# Engineering a nanobody against a bacterial RidA family protein

Target, a bacterial RidA family protein: MSRSSKEVFYHGKDFTKDFGYAQAVTVGSTLYISGTVSLDDEGKLVAPGDIRGQTRRIYEDLQRILEVHGVTFSDVIKEAIFTTDIDRFKEEAMPVRAEFYQGHTLPASSAWLQVSRLAFPEFLVEIEAIAVLP

Starting nanobody (VHH): QVQLQESGGGSVQAGGSLRLSCVASGSTSGIATMDWYRQAPGKQRELVAGISFFGVTKYGDFVKGRFTISRDNAKNTVYLQMDSLKPEDTAVYYCAASESLSLSVPPDYWGHGTQVTVSS

A model of the two together, with the target as the first chain:
Amino acid sequence: MSRSSKEVFYHGKDFTKDFGYAQAVTVGSTLYISGTVSLDDEGKLVAPGDIRGQTRRIYEDLQRILEVHGVTFSDVIKEAIFTTDIDRFKEEAMPVRAEFYQGHTLPASSAWLQVSRLAFPEFLVEIEAIAVLP
Amino acid sequence: QVQLQESGGGSVQAGGSLRLSCVASGSTSGIATMDWYRQAPGKQRELVAGISFFGVTKYGDFVKGRFTISRDNAKNTVYLQMDSLKPEDTAVYYCAASESLSLSVPPDYWGHGTQVTVSS
Repeated sequence: MSRSSKEVFYHGKDFTKDFGYAQAVTVGSTLYISGTVSLDDEGKLVAPGDIRGQTRRIYEDLQRILEVHGVTFSDVIKEAIFTTDIDRFKEEAMPVRAEFYQGHTLPASSAWLQVSRLAFPEFLVEIEAIAVLP
Repeated sequence: QVQLQESGGGSVQAGGSLRLSCVASGSTSGIATMDWYRQAPGKQRELVAGISFFGVTKYGDFVKGRFTISRDNAKNTVYLQMDSLKPEDTAVYYCAASESLSLSVPPDYWGHGTQVTVSS
């Protein structure tokens, strides 16, 4: 088998290089978006304690990534949602997710999980996604 | 509201070693990065070392492998092991902390400093 080419993208979050990962990777016609948390481009938490606000920042970042790659939320085929409080996520954050998916096809492959803790204590939500490129 | 308390400073002869400690207290759950800076009389404050919550480190060029930063997240404590000390290392050493996971962002909080004096 020949190796598939891959290309990595930081999308303004160059500090993730120090942790050994990129914000997104393409292989062929597939866009793999790393688990996204509520951080600004300087690596500072946005919306501490606020699961609705953290979710909004995450989807804003996902939208920016998708737009740079010429696709939309309709092209997201897989979404995994990790949260420290699934009941709060359903009540407070799901309406935000619905705003971003308005007018788009929902991802057919999906997982939503409560975890004891994300990598940094103040992260309440982390979302990873896979999209198909044209 | 984060308070930083340095300890371990003092006087040592050239070639000696010191270990600095800094304990963070207060609202510490948002501390992502902890750093050591130093300032000699008449000079600008300069980065000595930084360490993120996840153990990624950065060192000032003058360190040249002589100093090692480490961190105990459970104790909210950062350490600076200083070996092969030179008279040029004489300075006030400041603990600092940031709410950013980026090692390139300036600190949000500063300690009071601890004097390190290296004699010939």

Residues are numbered sequentially along each chain, rather than by an antibody scheme. The site on the target combines helical residues F15, D18 and F19 with two loop segments, L39 to L45 and R117 to F123. It offers both hydrophobic side chains and charged ones, including E42, K44 and E122.

The nanobody initially engages the site through S29 and A32 in CDR1, F53, F54 and V56 in CDR2, and S100, L101, S102 and V105 in CDR3. Each trial makes one or two swaps in the parent sequence, meaning the best nanobody so far, and is judged against it. All structures and binding outcomes here are computed predictions about the interface, untested by experiment.

## Trial 1: E99->K and L101->K

Together, E99->K and L101->K in CDR3 are predicted to weaken binding. Binder E99 only grazes the target, but L101 rests against target F19, L39 and F120 and forms a backbone hydrogen bond with target G43. The variant cannot be placed reliably. Putting a charge among hydrophobic side chains is a likely cost, though the two swaps are not separated.

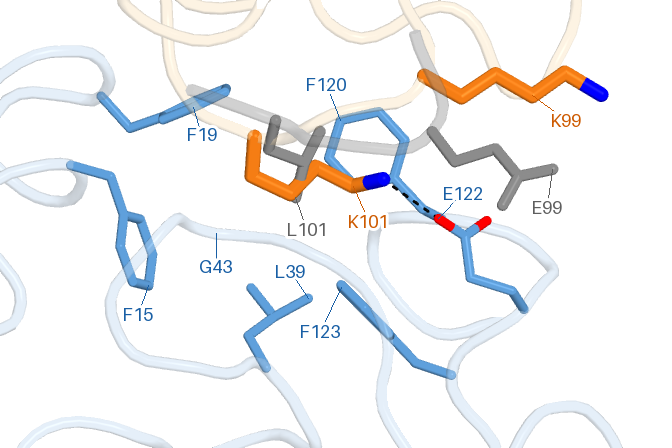
Swaps L101->K and E99->K near target F19, L39 and F120, with old side chains gray, new ones orange and target residues blue. The close-ups each come from a single predicted structure, whose polar contacts are dashed; the text counts only contacts that most of the models share.

## Trial 2: G30->Y and L101->V

The pair G30->Y and L101->V is predicted to be neutral. Valine keeps leucine's hydrophobic partners and backbone bond, and also meets target F15. In CDR1, the new tyrosine reaches target L45, while binder S29 loses its hydrogen bond to target E122. Gains and losses may cancel, and neither swap is kept.

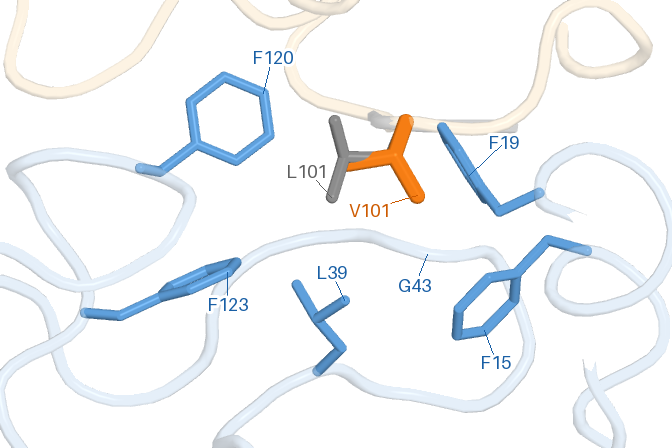
L101->V among target F15, F19, L39 and F120.

## Trial 3: G30->F and F53->M

With G30->F and F53->M, the nanobody is expected to be a weaker binder. In the parent sequence, G30 skims target F120 and E122, and F53 lies against target F120 and P121. No dependable model of the new complex emerges. Losing either glycine's flexibility or the aromatic ring in CDR2 could be responsible.

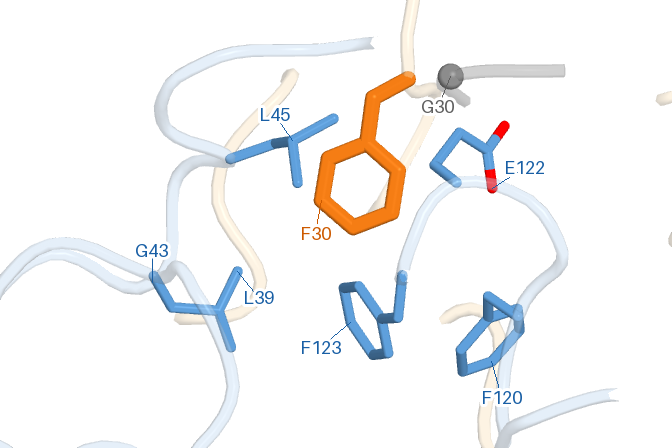
G30->F with target L39, L45, F120 and E122.

## Trial 4: S29->K and F53->V

Combining S29->K with F53->V leaves predicted binding about the same. Lysine gives up serine's hydrogen bond to target E122 and finds no lasting partner. Valine contacts target F19 and F120, where phenylalanine meets F120 and P121. Because the nanobody also sits differently on the target, the result says little about either swap in the original arrangement. The parent sequence stands.

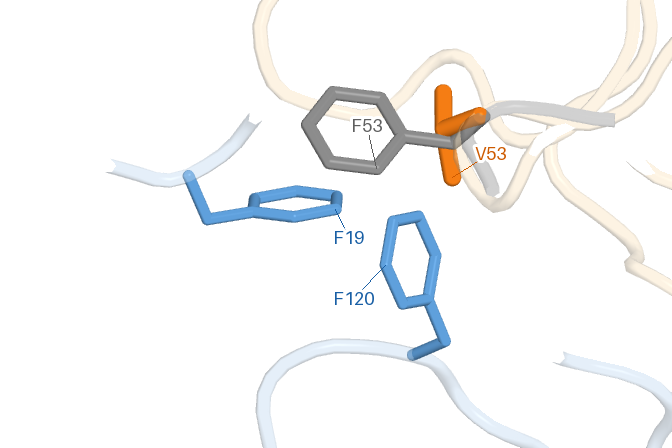
F53->V beside target F19 and F120, with the old binder superimposed on the new pose.

## Trial 5: F53->Y

The single swap F53->Y is predicted to strengthen binding. Tyrosine lies against target F120 and P121 just as phenylalanine does, so the contacts do not explain the gain. One possibility is that its hydroxyl suits a partly exposed position while its ring preserves the flat surface that fits well against proline. Y53 enters the parent sequence.

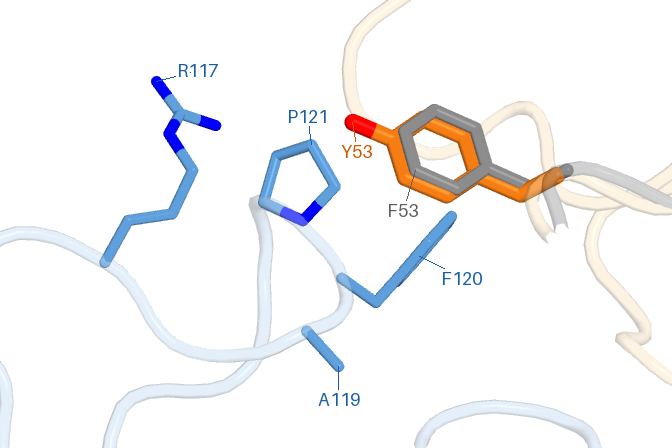
F53->Y with target R117, A119, F120 and P121.

## Trial 6: A32->M

Little change in binding is predicted for A32->M in CDR1. Alanine touches target F120, and the longer methionine extends to target L39 and F123 as well. However, binder L101 loses contact with target L39 and F120. The two side chains appear to compete for one hydrophobic surface, and alanine stays.

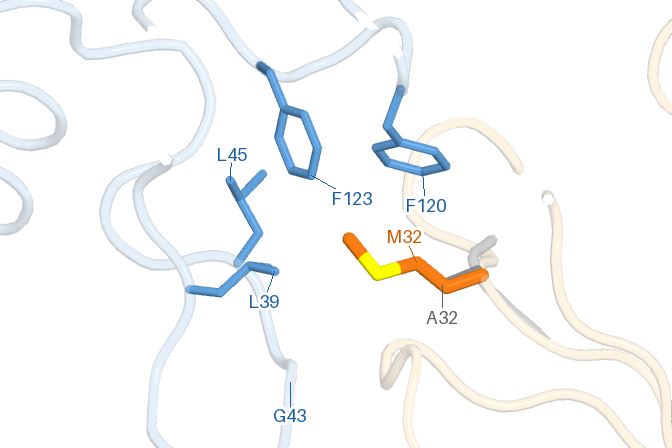
A32->M near target L39, F120 and F123.

## Trial 7: S29->N

S29->N is predicted to be neutral. Serine sits against target E122 and hydrogen-bonds to it, whereas asparagine only brushes target F120, P121 and E122. The bond therefore seems to contribute little, as is common where water can substitute for a polar partner. Serine is retained.

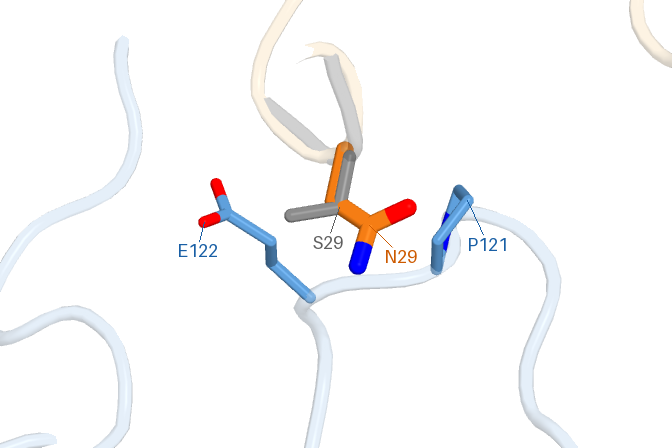
S29->N beside target P121 and E122.

## Trial 8: G30->D and Y53->K

Making both G30->D and Y53->K is predicted to weaken binding greatly. The swaps remove the ring that covers target F120 and P121 and introduce an acid near target E122. Lost packing and charge repulsion are both plausible causes, but the variant's placement is too uncertain to tell them apart.

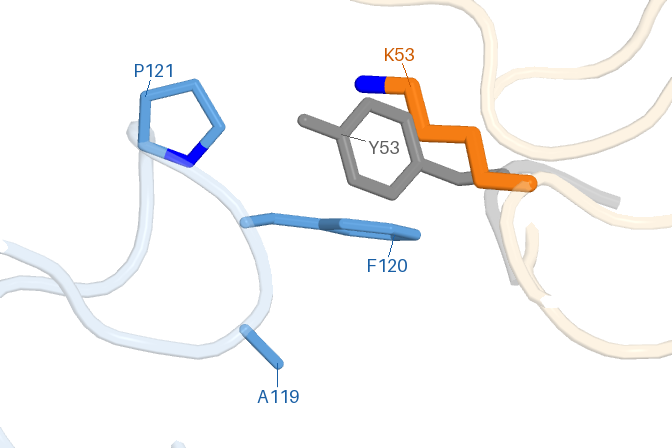
Y53->K with target A119, F120 and P121.

## Trial 9: S100->P and L101->W

A much weaker binder is expected from S100->P with L101->W. In the parent sequence, these neighbors hydrogen-bond to the target backbone at E42 and G43, but the variant has no trustworthy bound arrangement. Proline cannot donate a hydrogen bond and restricts the loop, while tryptophan may be too bulky for leucine's place. Either could disrupt this part of CDR3.

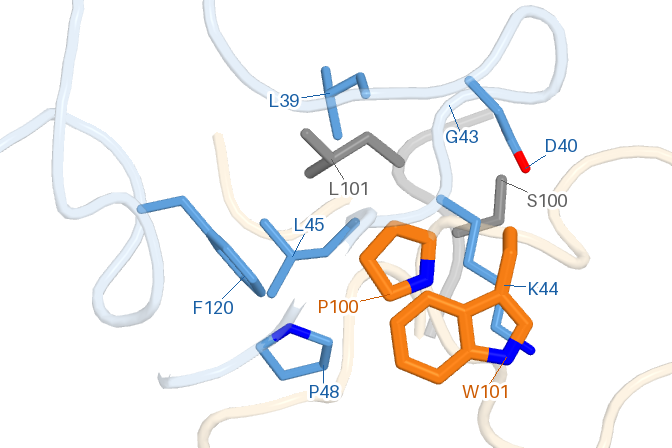
L101->W and S100->P near target L39, G43, K44 and F120, with the variant superimposed on the earlier design's pose.

## Trial 10: S100->R

On its own, S100->R is predicted to be deleterious. Arginine exchanges serine's hydrogen bond to the backbone of target E42 for a salt bridge with its side chain, but also approaches the positive target K44.

Neighboring contacts shift too. Binder L101 leaves target L39 and F120 for F15 and G43, and binder S102 trades target F15 for a backbone bond with E42. Repulsion and disturbed hydrophobic packing probably outweigh the new bonds.

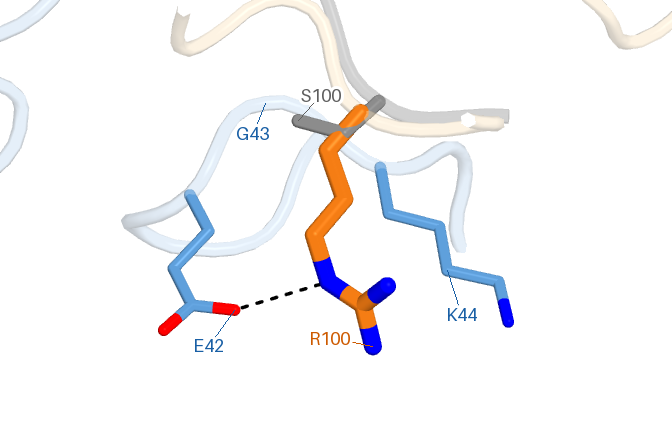
S100->R alongside target E42, G43 and K44.

## Trial 11: G30->R

The swap G30->R makes no appreciable difference to predicted binding. Glycine has little contact with the target, whereas arginine reaches target P48 and E122, without forming a salt bridge. The added contact may only repay the cost of ordering a long, flexible side chain. Glycine remains.

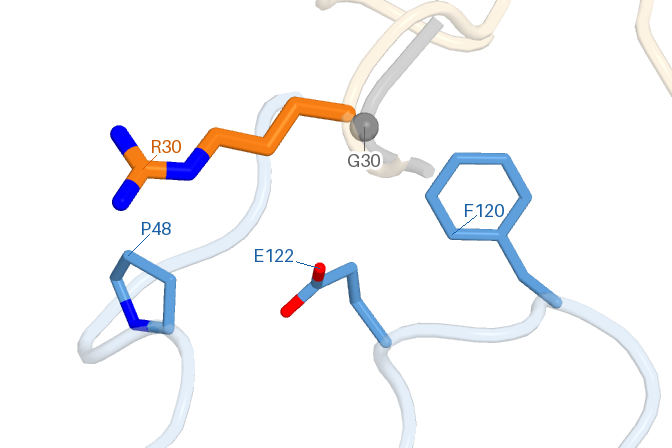
G30->R with target P48, F120 and E122.

## Trial 12: F54->W and S102->R

Jointly, F54->W and S102->R are predicted to be strongly deleterious. Binder F54 normally nestles among target F19, A119 and F120, while binder S102 touches target F15. The new complex cannot be modelled with confidence. Tryptophan may overfill the space that phenylalanine occupies, although arginine could also be at fault.

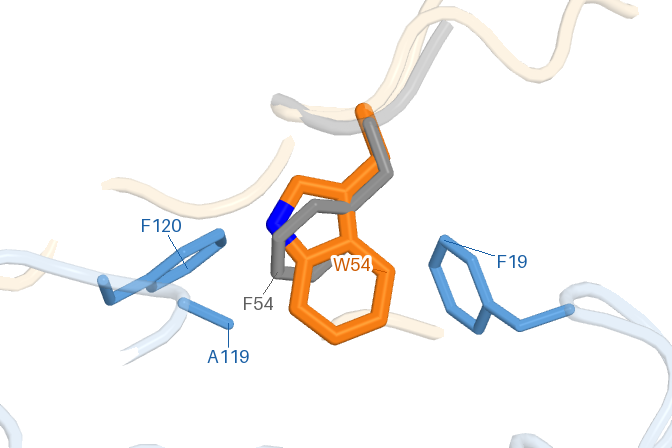
F54->W among target F19, A119 and F120.

## Trial 13: S52->N and S102->K

The variant carrying S52->N and S102->K is expected to be a stronger binder. Position 52 in CDR2 makes only glancing contact with target F19, before and after. Lysine at 102 keeps the contact with target F15 and adds a salt bridge to target E42, although binder L101 loses touch with target F120.

Lysine suits such a boundary because its hydrocarbon stem can lie against a ring while its charged tip meets an acid. It is the likelier contributor, but neither swap is tested alone. Both are carried forward.

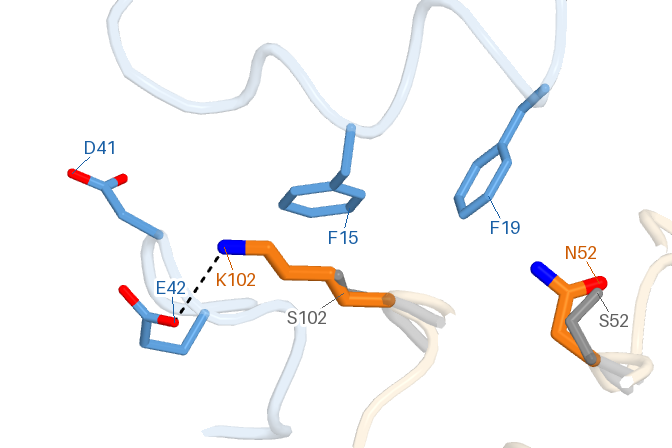
S102->K and S52->N with target F15, F19, D41 and E42.

## Trial 14: L101->F

L101->F is predicted to leave binding essentially unchanged. Phenylalanine retains target F19, L39 and the backbone bond to G43, and adds target F120 and F123. Meanwhile, binder A32 and F54 both lose contact with target F120. The larger ring seems to redistribute packing without a net benefit, so this variant is not adopted.

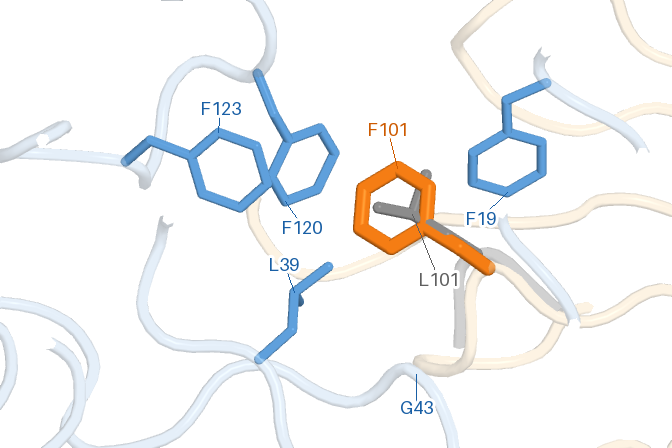
L101->F among target F19, L39, F120 and F123.

## Trial 15: T28->E and L101->F

Pairing T28->E with L101->F is predicted to be beneficial. F101 makes the same contacts as in trial 14, and binder A32 again loses target F120. This time, however, binder F54 keeps target F120 and gains F123.

The comparison with trial 14 points to T28->E as the difference, yet neither threonine nor glutamate at this CDR1 position holds a stable contact with the target. An indirect effect on loop shape or overall charge is possible, but direct contacts do not account for it. Both swaps join the parent sequence.

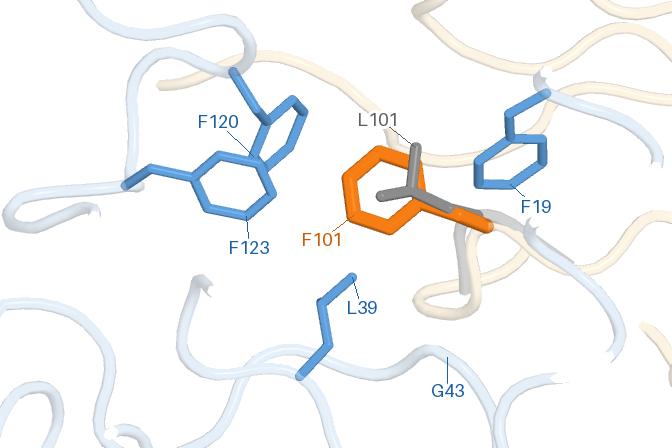
L101->F with target F19, L39, G43, F120 and F123.

## Trial 16: F54->Y and S100->R

F54->Y together with S100->R is predicted to weaken binding sharply. Tyrosine keeps target F19 and A119 but loses F120 and F123, perhaps because its hydroxyl fits poorly in hydrophobic surroundings. Arginine again replaces serine's hydrogen bond with a salt bridge to target E42, while binder K102 loses its own bridge to that residue, suggesting competition. Binder S29 also loses packing against target E122. Since S100->R is unfavorable alone in trial 10, the tyrosine's share of the loss is uncertain.

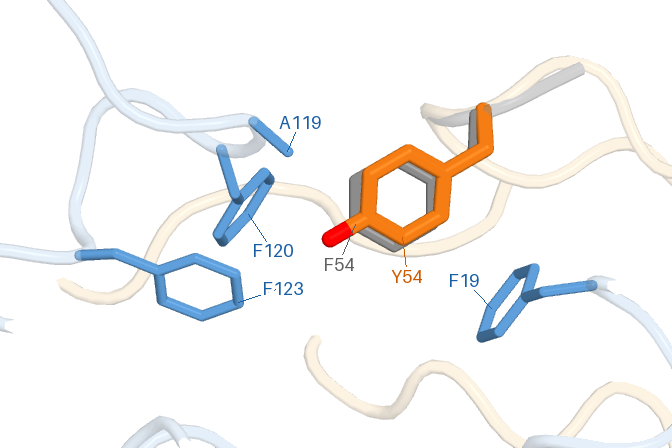
F54->Y near target F19, A119, F120 and F123.

## Trial 17: G30->Q

The prediction for G30->Q is neutral. Glutamine settles against target F120 and P121, which glycine scarcely reaches. As with arginine at this position, extra contact appears to bring no net advantage, and the parent sequence is unchanged.

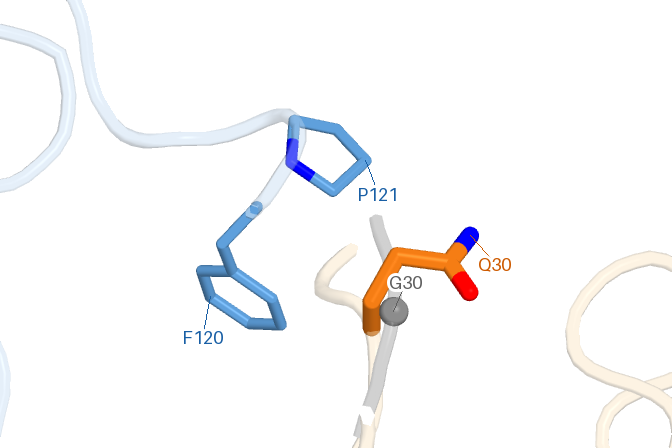
G30->Q beside target F120 and P121.

## The resulting design

The best design is the one from trial 15: QVQLQESGGGSVQAGGSLRLSCVASGSESGIATMDWYRQAPGKQRELVAGINYFGVTKYGDFVKGRFTISRDNAKNTVYLQMDSLKPEDTAVYYCAASESFKLSVPPDYWGHGTQVTVSS

It carries T28->E, S52->N, F53->Y, L101->F and S102->K, and is expected to be a much stronger binder than the starting nanobody. Its interface is modelled with moderate confidence.

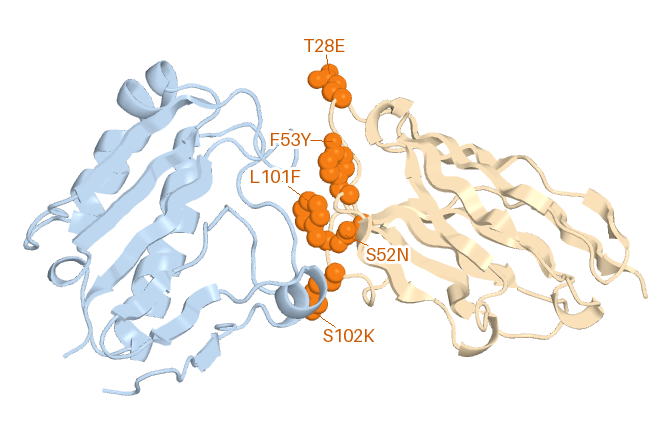
The whole final complex, with the target pale blue, the binder pale orange and side chains that differ from the start as orange spheres.

## What this target wants from a binder

The predictions favor hydrophobic coverage of target F19, L39, F120 and F123, supplied mainly by binder positions 54 and 101, with binder V56 alongside on target D18 and F19. Phenylalanine is the best-supported choice at 54, although its alternatives are tested only in pairs. Position 101 accepts leucine, phenylalanine and apparently valine, each preserving the backbone bond to target G43. Phenylalanine comes out ahead there only in company with binder E28. At 53, tyrosine is favored: it covers target F120 and P121 and, in the final model, hydrogen-bonds to target R117.

Around this core, the predictions favor carefully placed polar groups. A small serine at binder 100 bonds to the backbone of target E42, and lysine at binder 102, introduced together with N52, pairs with that glutamate's side chain. Binder D108 forms a further salt bridge with target K44 in the final model. Larger side chains at binder 29, 30 and 32 bring no predicted gain.

The clearest swap to avoid is arginine at binder 100. Paired swaps also cast suspicion on lysine at 53 or 101, tryptophan at 54 or 101, tyrosine at 54 and proline at 100. On this surface, a new contact often displaces a neighbor's, so each swap should be judged by what the whole modelled interface gains and loses.